The target is translation initiation factor 1A from Candidatus Pacearchaeota archaeon.

Target sequence: MKKPVKKKQYGHHRGERPREGDGPVRVKKPREGEFVGLIVQRYGGNRMEVQCNDGKVRNGRVPGRYRRKLWLRPGDFVIVVPWEDNDEKADVVFKYQKNQKNALKKAGLVNDEMVSGF

Starting nanobody, numbered sequentially rather than by an antibody scheme: QVQLVESGGGLVQAGGSLRLSCAVSGRTSDILAVGWFRQAPGKEREFVAGILWIGGASYVADSAKGRFTISRDNAKNSVYLQMDSLKPEDTALYYCAARERPRTPGEDYRRTPIYWGQGTQVTVSS

All structures here are computer models, and their effects on binding are predicted, not measured.

Q: What does G35D + I54L + A97R do to the starting nanobody?

A: Predicted binding is far weaker. In the starting binder, A97 in CDR3 rests against target F118, G35 in CDR1 grazes the same residue, and I54 in CDR2 meets target Q41. The mutant cannot be placed reliably, so its contacts are unknown. Larger, charged side chains may be poor neighbours for the oily F118 ring.

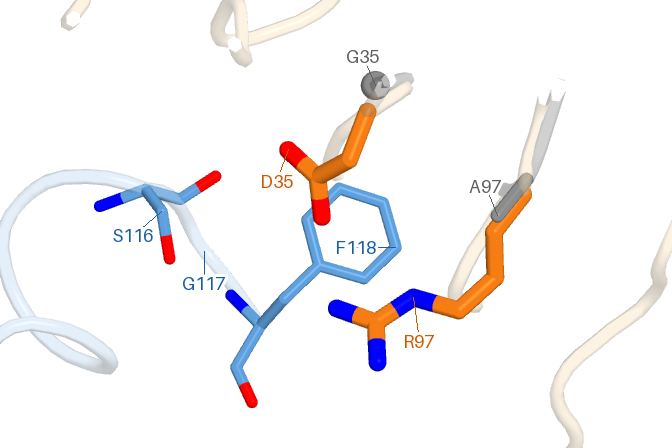
Binder swaps A97R + G35D, laid onto the earlier pose near target S116, G117 and F118, with old side chains gray, new ones orange and target residues blue. Only one of the repeated predictions is pictured each time, with dashes for its possible hydrogen bonds; the description keeps to bonds found in a majority of the models.

Q: How does A33G + A57T + R101Q fare?

A: It ranks far below the start. Q101 lacks the charge with which R101 in CDR3 forms a salt bridge to target E49, and G33 lacks the methyl group that A33 offers near target G117 and F118. Binder A57 only brushes target G75. No dependable binding geometry emerges, so the lost charge and packing are only plausible causes.

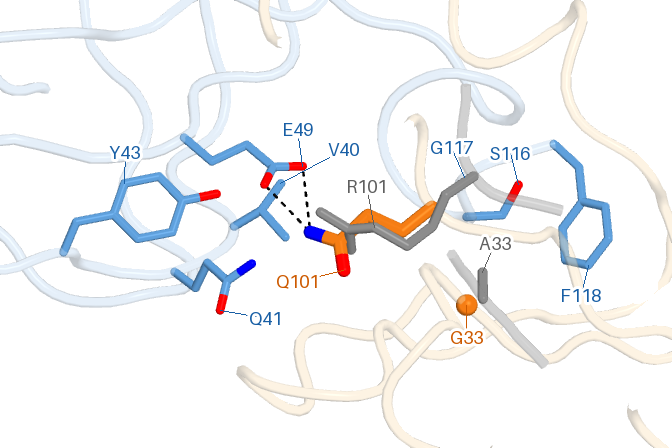
Binder swaps R101Q + A33G, with target Q41, E49, G117 and F118.

Q: What happens with G50L + I54L + G55S, all in CDR2?

A: The modelled interaction gets much weaker, and the start remains the best design so far. Binder G50 lies at the edge of target S116, I54 against target Q41, and binder G55 close to target V40 and P74. A leucine may not fit where G50 sits, but the mutant's placement is too uncertain to tell.

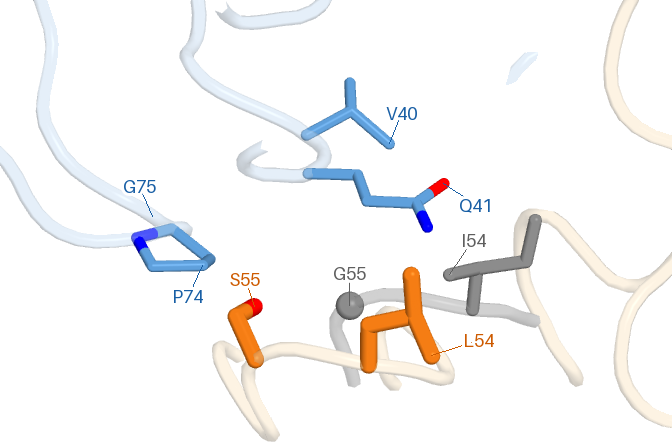
Binder swaps G55S + I54L beside target V40, Q41, P74 and G75.

Q: What is the effect of I54S + G55S + D108S?

A: Predicted binding is stronger, and all three swaps are carried forward. Binder S54 trades packing against target Q41 for a hydrogen bond to the backbone of target V40, while S55 settles against target P74. In CDR3, S108 hydrogen bonds to the backbone of target G55, which D108 merely leans on. Small hydroxyl side chains seem to suit this exposed backbone, though no swap is tested alone. Binder L32 also gains contact with target V40 and G117, and R101 with target Q41.

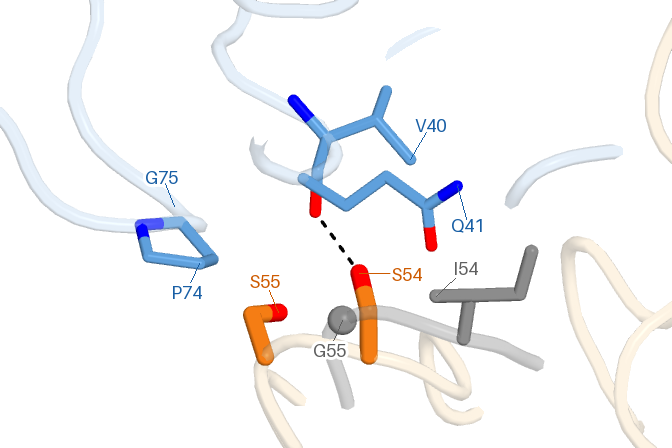
Binder swaps I54S + G55S beside target V40, Q41, P74 and G75.

Q: How does S54W + P102Y + G106N compare with the best design so far?

A: It is predicted to bind far more weakly. Before the swaps, binder S54 bonds to the backbone of target V40, while in CDR3 P102 lies against target V57 and G106 pairs with its backbone. The mutant finds no trustworthy position. All three replacements are bulkier and could disrupt these close approaches.

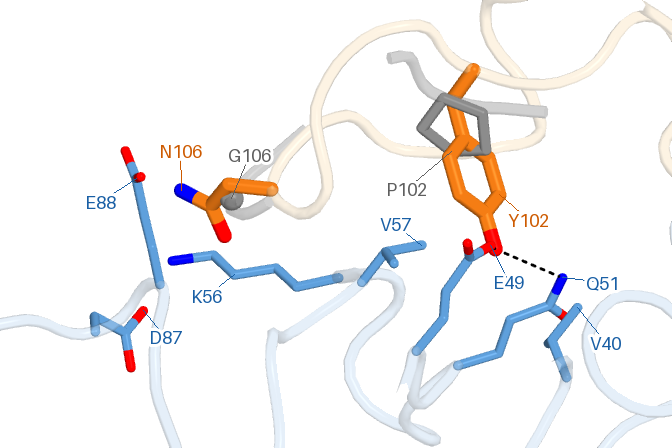
Binder swaps P102Y + G106N, with target E49, Q51, K56, V57 and E88.

Q: What comes of A33L + A98P + G106D?

A: Predicted binding is greatly reduced. The binder shifts, and D106 loses the backbone hydrogen bond that glycine makes to target V57. Binder L33 keeps target F118 but loses G117, and position 98 only skims F118 either way. Elsewhere, binder S54 loses its bond to target V40, and binder D62 ends up near target D112, where like charges may repel.

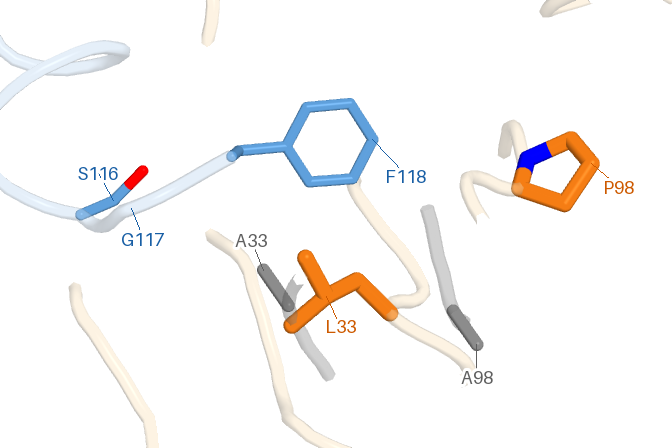
Binder swaps A33L + A98P near target S116, G117 and F118.

Q: Where does L32G + L52M + S55G rank?

A: Lower than the best design so far. Glycine at position 32 in CDR1 gives up leucine's packing against target V40, Q51 and G117, and glycine at binder position 55 lets go of target P74. M52, like L52, makes only glancing contacts, while binder R101 loses its contact with target Q41. The trimmed side chains probably leave useful surface uncovered.

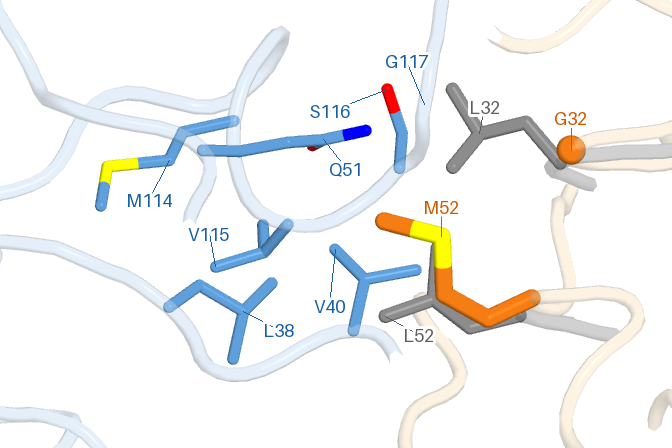
Binder swaps L52M + L32G, with target L38, V40, Q51 and M114 through G117.

Q: What do the CDR3 swaps R99K + R101E + G106Y do?

A: They make the modelled interaction far weaker. The binder adopts a different pose, in which Y106 lies along target R42, Y43 and G44 and bonds to Q41, replacing glycine's pairing with target V57. E101 reverses the charge facing target E49, and the salt bridge disappears. K99 keeps target F118 but loses the bond to G117. The new contacts apparently cannot make up for the old.

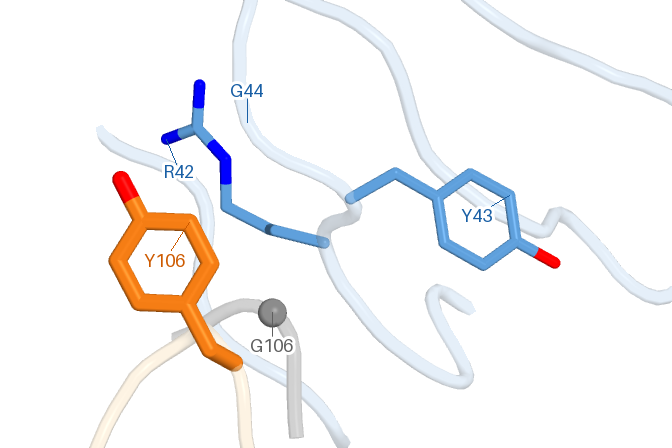
Binder swap G106Y by target R42, Y43 and G44, with the old binder laid onto the new pose.

Q: How does A33R + G35S + S54G turn out?

A: This mutant is predicted to bind more weakly. In CDR1, R33 adds hydrogen bonds to target Q51 and the backbone of M114 and V115, and S35 adds one to the backbone of target S116. However, G54 loses the bond to target V40, binder Y59 loses target K105 and S116, and L32 loses target G117. New hydrogen bonds may not pay when established contacts go with them.

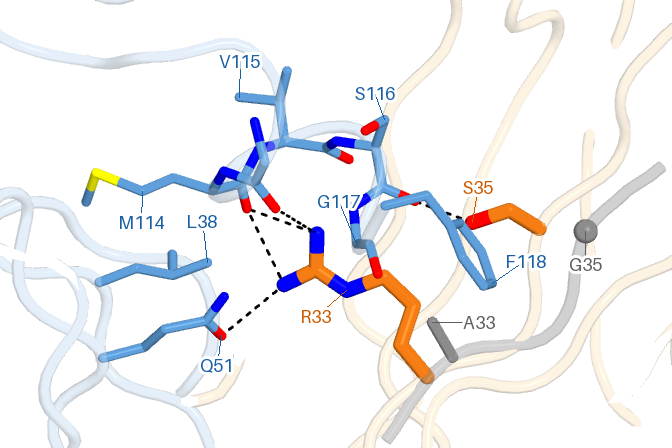
Binder swaps A33R + G35S, with target L38, Q51 and E113 through F118.

Q: What happens with L32Y + R99K + T104K?

A: Predicted binding is improved, making this the best design so far. Binder Y32 keeps leucine's contacts, reaches target L38, and hydrogen bonds to target Q51 and the backbone of E113. A ring tipped with a hydroxyl suits such a partly oily, partly polar patch. K99 stays against target F118 without arginine's bond to G117, and K104 just reaches target V57, where T104 has no stable contact. Binder Y109 also gains target E113. Y32 is the likeliest contributor, but is not tested alone.

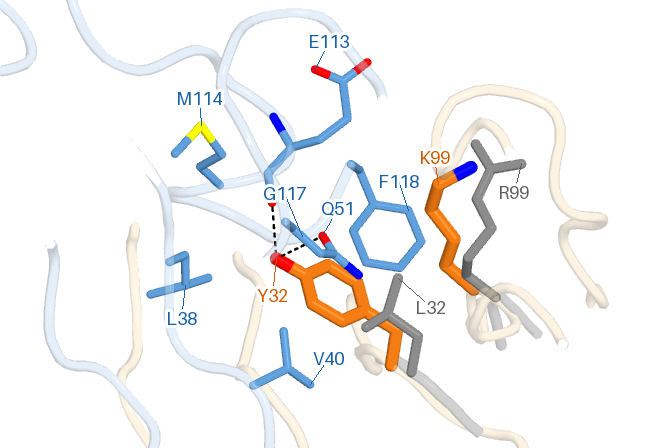
Binder swaps L32Y + R99K, with target L38, V40, Q51, E113, G117 and F118.

Q: What is the effect of S29F + R111G + T112I?

A: The mutant ranks far lower. Neither position 29 in CDR1 nor positions 111 and 112 in CDR3 hold a lasting contact with the target, before or after. Elsewhere, binder F47 loses target F118 and P105 loses target Y43. An indirect change in loop shape is possible, but contacts at the swapped positions do not explain the result.

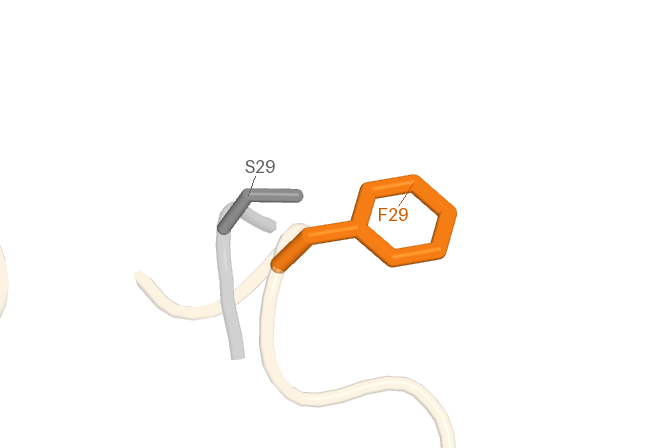
Binder swap S29F, with no target residue near enough to draw.

Q: How does I51L + R101N + P105T fare?

A: Predicted binding is much weaker. The short, neutral N101 loses the salt bridge to target E49 and scarcely reaches Q41. T105 gives up proline's packing against target Y43, R58 and N59, while position 51 in CDR2 loses only a faint touch on target S116. Binder Y109 also loses its bond to the backbone of target C52, suggesting that CDR3 loosens more widely.

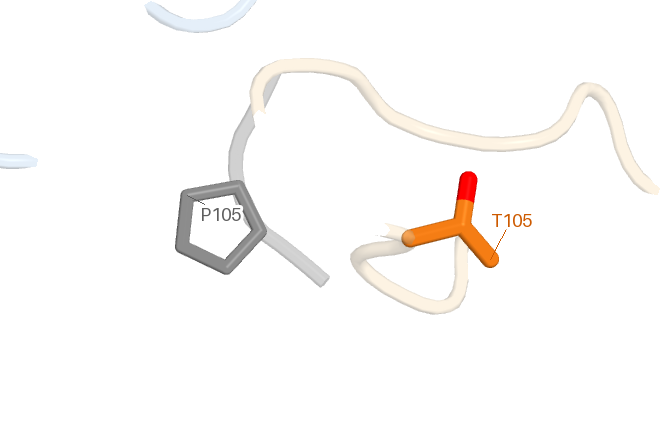
Binder swap P105T, with the old binder laid onto the new pose and no target residue near enough to draw.

Q: What comes of G35P + R101F + P105L?

A: The modelled interaction gets far weaker. No convincing pose is found, leaving only the old contacts to reason from. Phenylalanine cannot replace the charge pairing of binder R101 with target E49, and leucine lacks the rigid ring that P105 sets against target Y43, R58 and N59. Proline at binder position 35 may also distort the backbone near target F118.

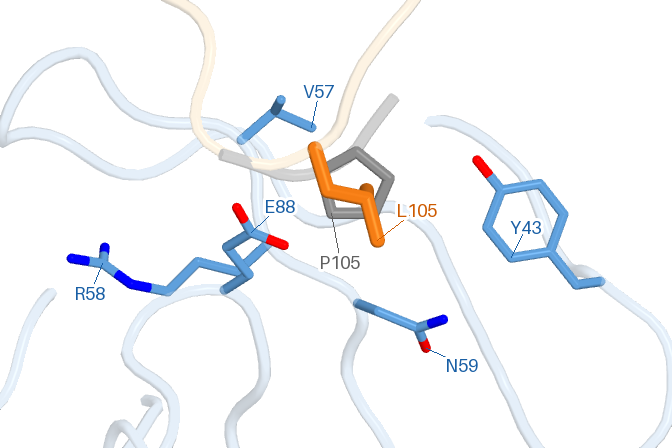
Binder swap P105L, with target Y43, V57, R58, N59 and E88.

Q: Where does L52R + P105I + G106V rank?

A: Far below the best design so far. In CDR2, R52 turns leucine's light contacts into hydrogen bonds with target Q51 and the backbone of M114, but binder Y32 moves from target Q51 to E49, perhaps displaced by the arginine. I105 loses proline's packing, and V106 touches target E88 instead of pairing with the V57 backbone. Branched side chains may not suit this CDR3 turn.

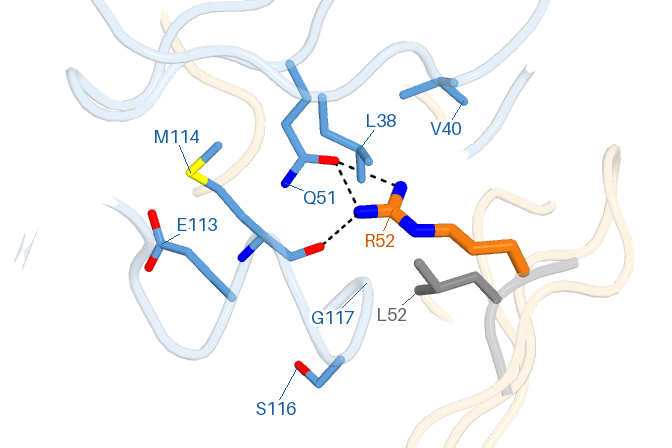
Binder swap L52R, with target L38, V40, Q51, E113 and M114.

Q: What does Y32L + S55G + K99R do?

A: Predicted binding is reduced. Each swap restores a starting residue. L32 still meets target V40 and Q51 but lacks tyrosine's hydrogen bonds and its reach to L38 and G117, and binder G55 loses target P74. R99 bonds to the backbone of target G117 and F118, apparently too little to compensate. This supports a role for Y32, S55 or both.

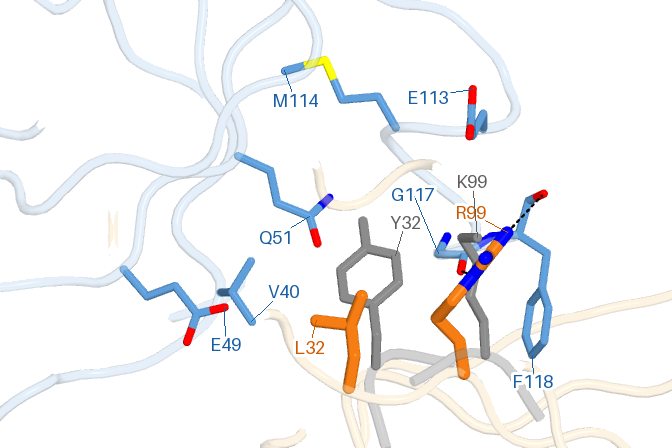
Binder swaps Y32L + K99R, with target V40, Q51, E113, G117 and F118.

Q: How does A97M + A98Y + K99R turn out?

A: It is predicted to bind much more weakly. All three CDR3 positions keep their contact with target F118, still marginal at 98, and R99 adds a bond to the backbone of target G117. Farther along, binder P105 loses target Y43 and R58, and Y109 loses its bond to target C52. Extra bulk at the base of the loop may move the rest out of place.

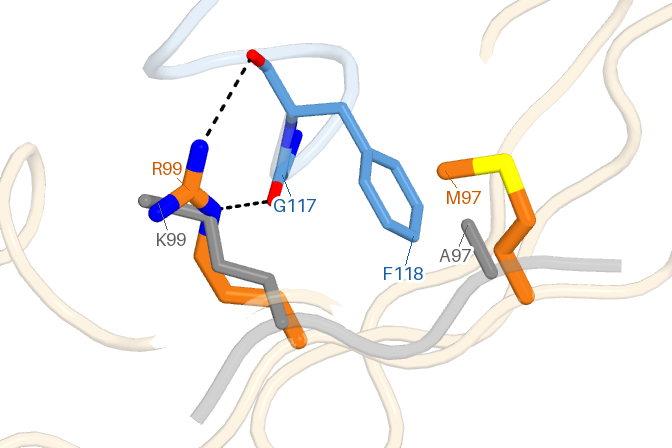
Binder swaps K99R + A97M beside target G117 and F118.

Q: What happens with Y59Q + R101Q + E107M?

A: Predicted binding is sharply reduced. In the best design so far, Y59 in CDR2 hydrogen bonds to target K105 and covers V115 and S116, R101 pairs with target E49, and the backbone of E107 bonds to that of target V57. The mutant's position is unresolved, but removing an aromatic ring and a positive charge plausibly weakens separate anchors at once.

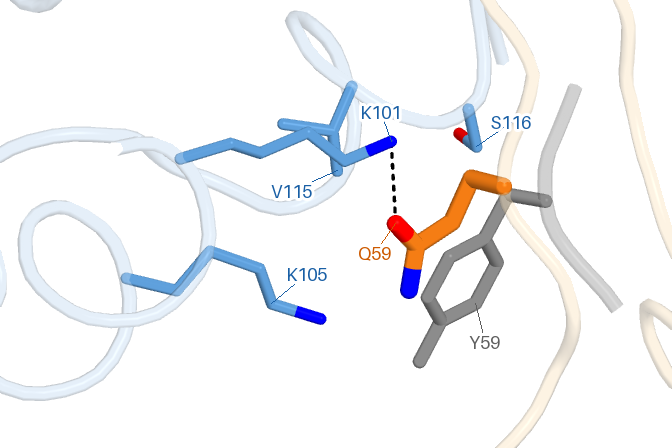
Binder swap Y59Q, with target K101, K105, V115 and S116.

Q: How does R103K + R111G + T112I fare?

A: It is predicted to bind more tightly, and the swaps are kept. None of these CDR3 positions contacts the target consistently in either form, so the contacts offer no explanation. On the same parent, R111G + T112I ranks far lower when joined by S29F, so the result depends on the accompanying swap, and the pair cannot be judged alone.

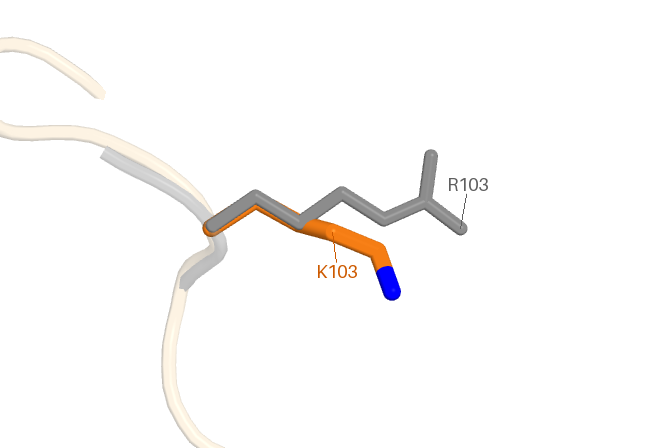
Binder swap R103K, with no target residue near enough to draw.

This last mutant is the best overall, with predicted binding far stronger than the start. It carries L32Y + I54S + G55S + R99K + R103K + T104K + D108S + R111G + T112I.

Its sequence: QVQLVESGGGLVQAGGSLRLSCAVSGRTSDIYAVGWFRQAPGKEREFVAGILWSSGASYVADSAKGRFTISRDNAKNSVYLQMDSLKPEDTALYYCAAKERPKKPGESYRGIPIYWGQGTQVTVSS

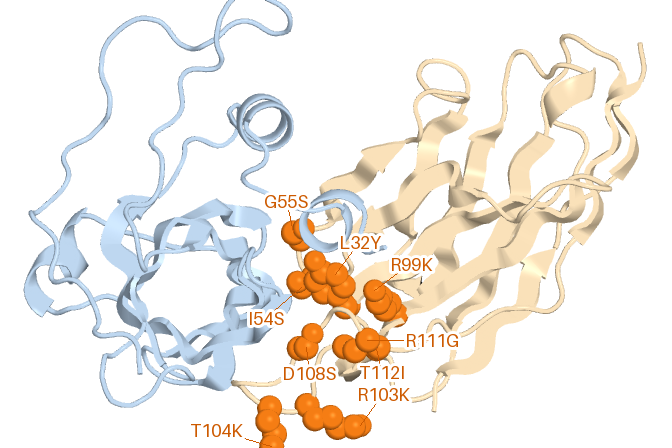
The whole final complex, with the target pale blue, the binder pale orange and side chains that differ from the start as orange spheres.

The predictions favor a binder that surrounds target F118 with A33, F37, F47, A97, K99 and I114, a largely nonpolar pocket, while staying small at positions 33, 35 and 97. Beside it, they favor tyrosines that both pack and hydrogen bond: binder Y32 at target L38, V40, Q51 and E113, and binder Y59 at target K105, V115 and S116. Small polar side chains suit binder positions 54, 55 and 108.

In CDR3, the favored pattern is a long, positive R101 facing target E49, a proline at 105 and a glycine at 106. Binder G106 through R110 hydrogen bond to the target backbone between C52 and V57, with the aromatic Y109 adding broad packing.

The predictions argue against replacing binder R101, P105 or G106, adding bulk around the F118 pocket, or trimming positions 32, 54 and 55 to glycine. Every mutant that does so ranks lower, even when it gains hydrogen bonds, although each carries other swaps that may share the blame.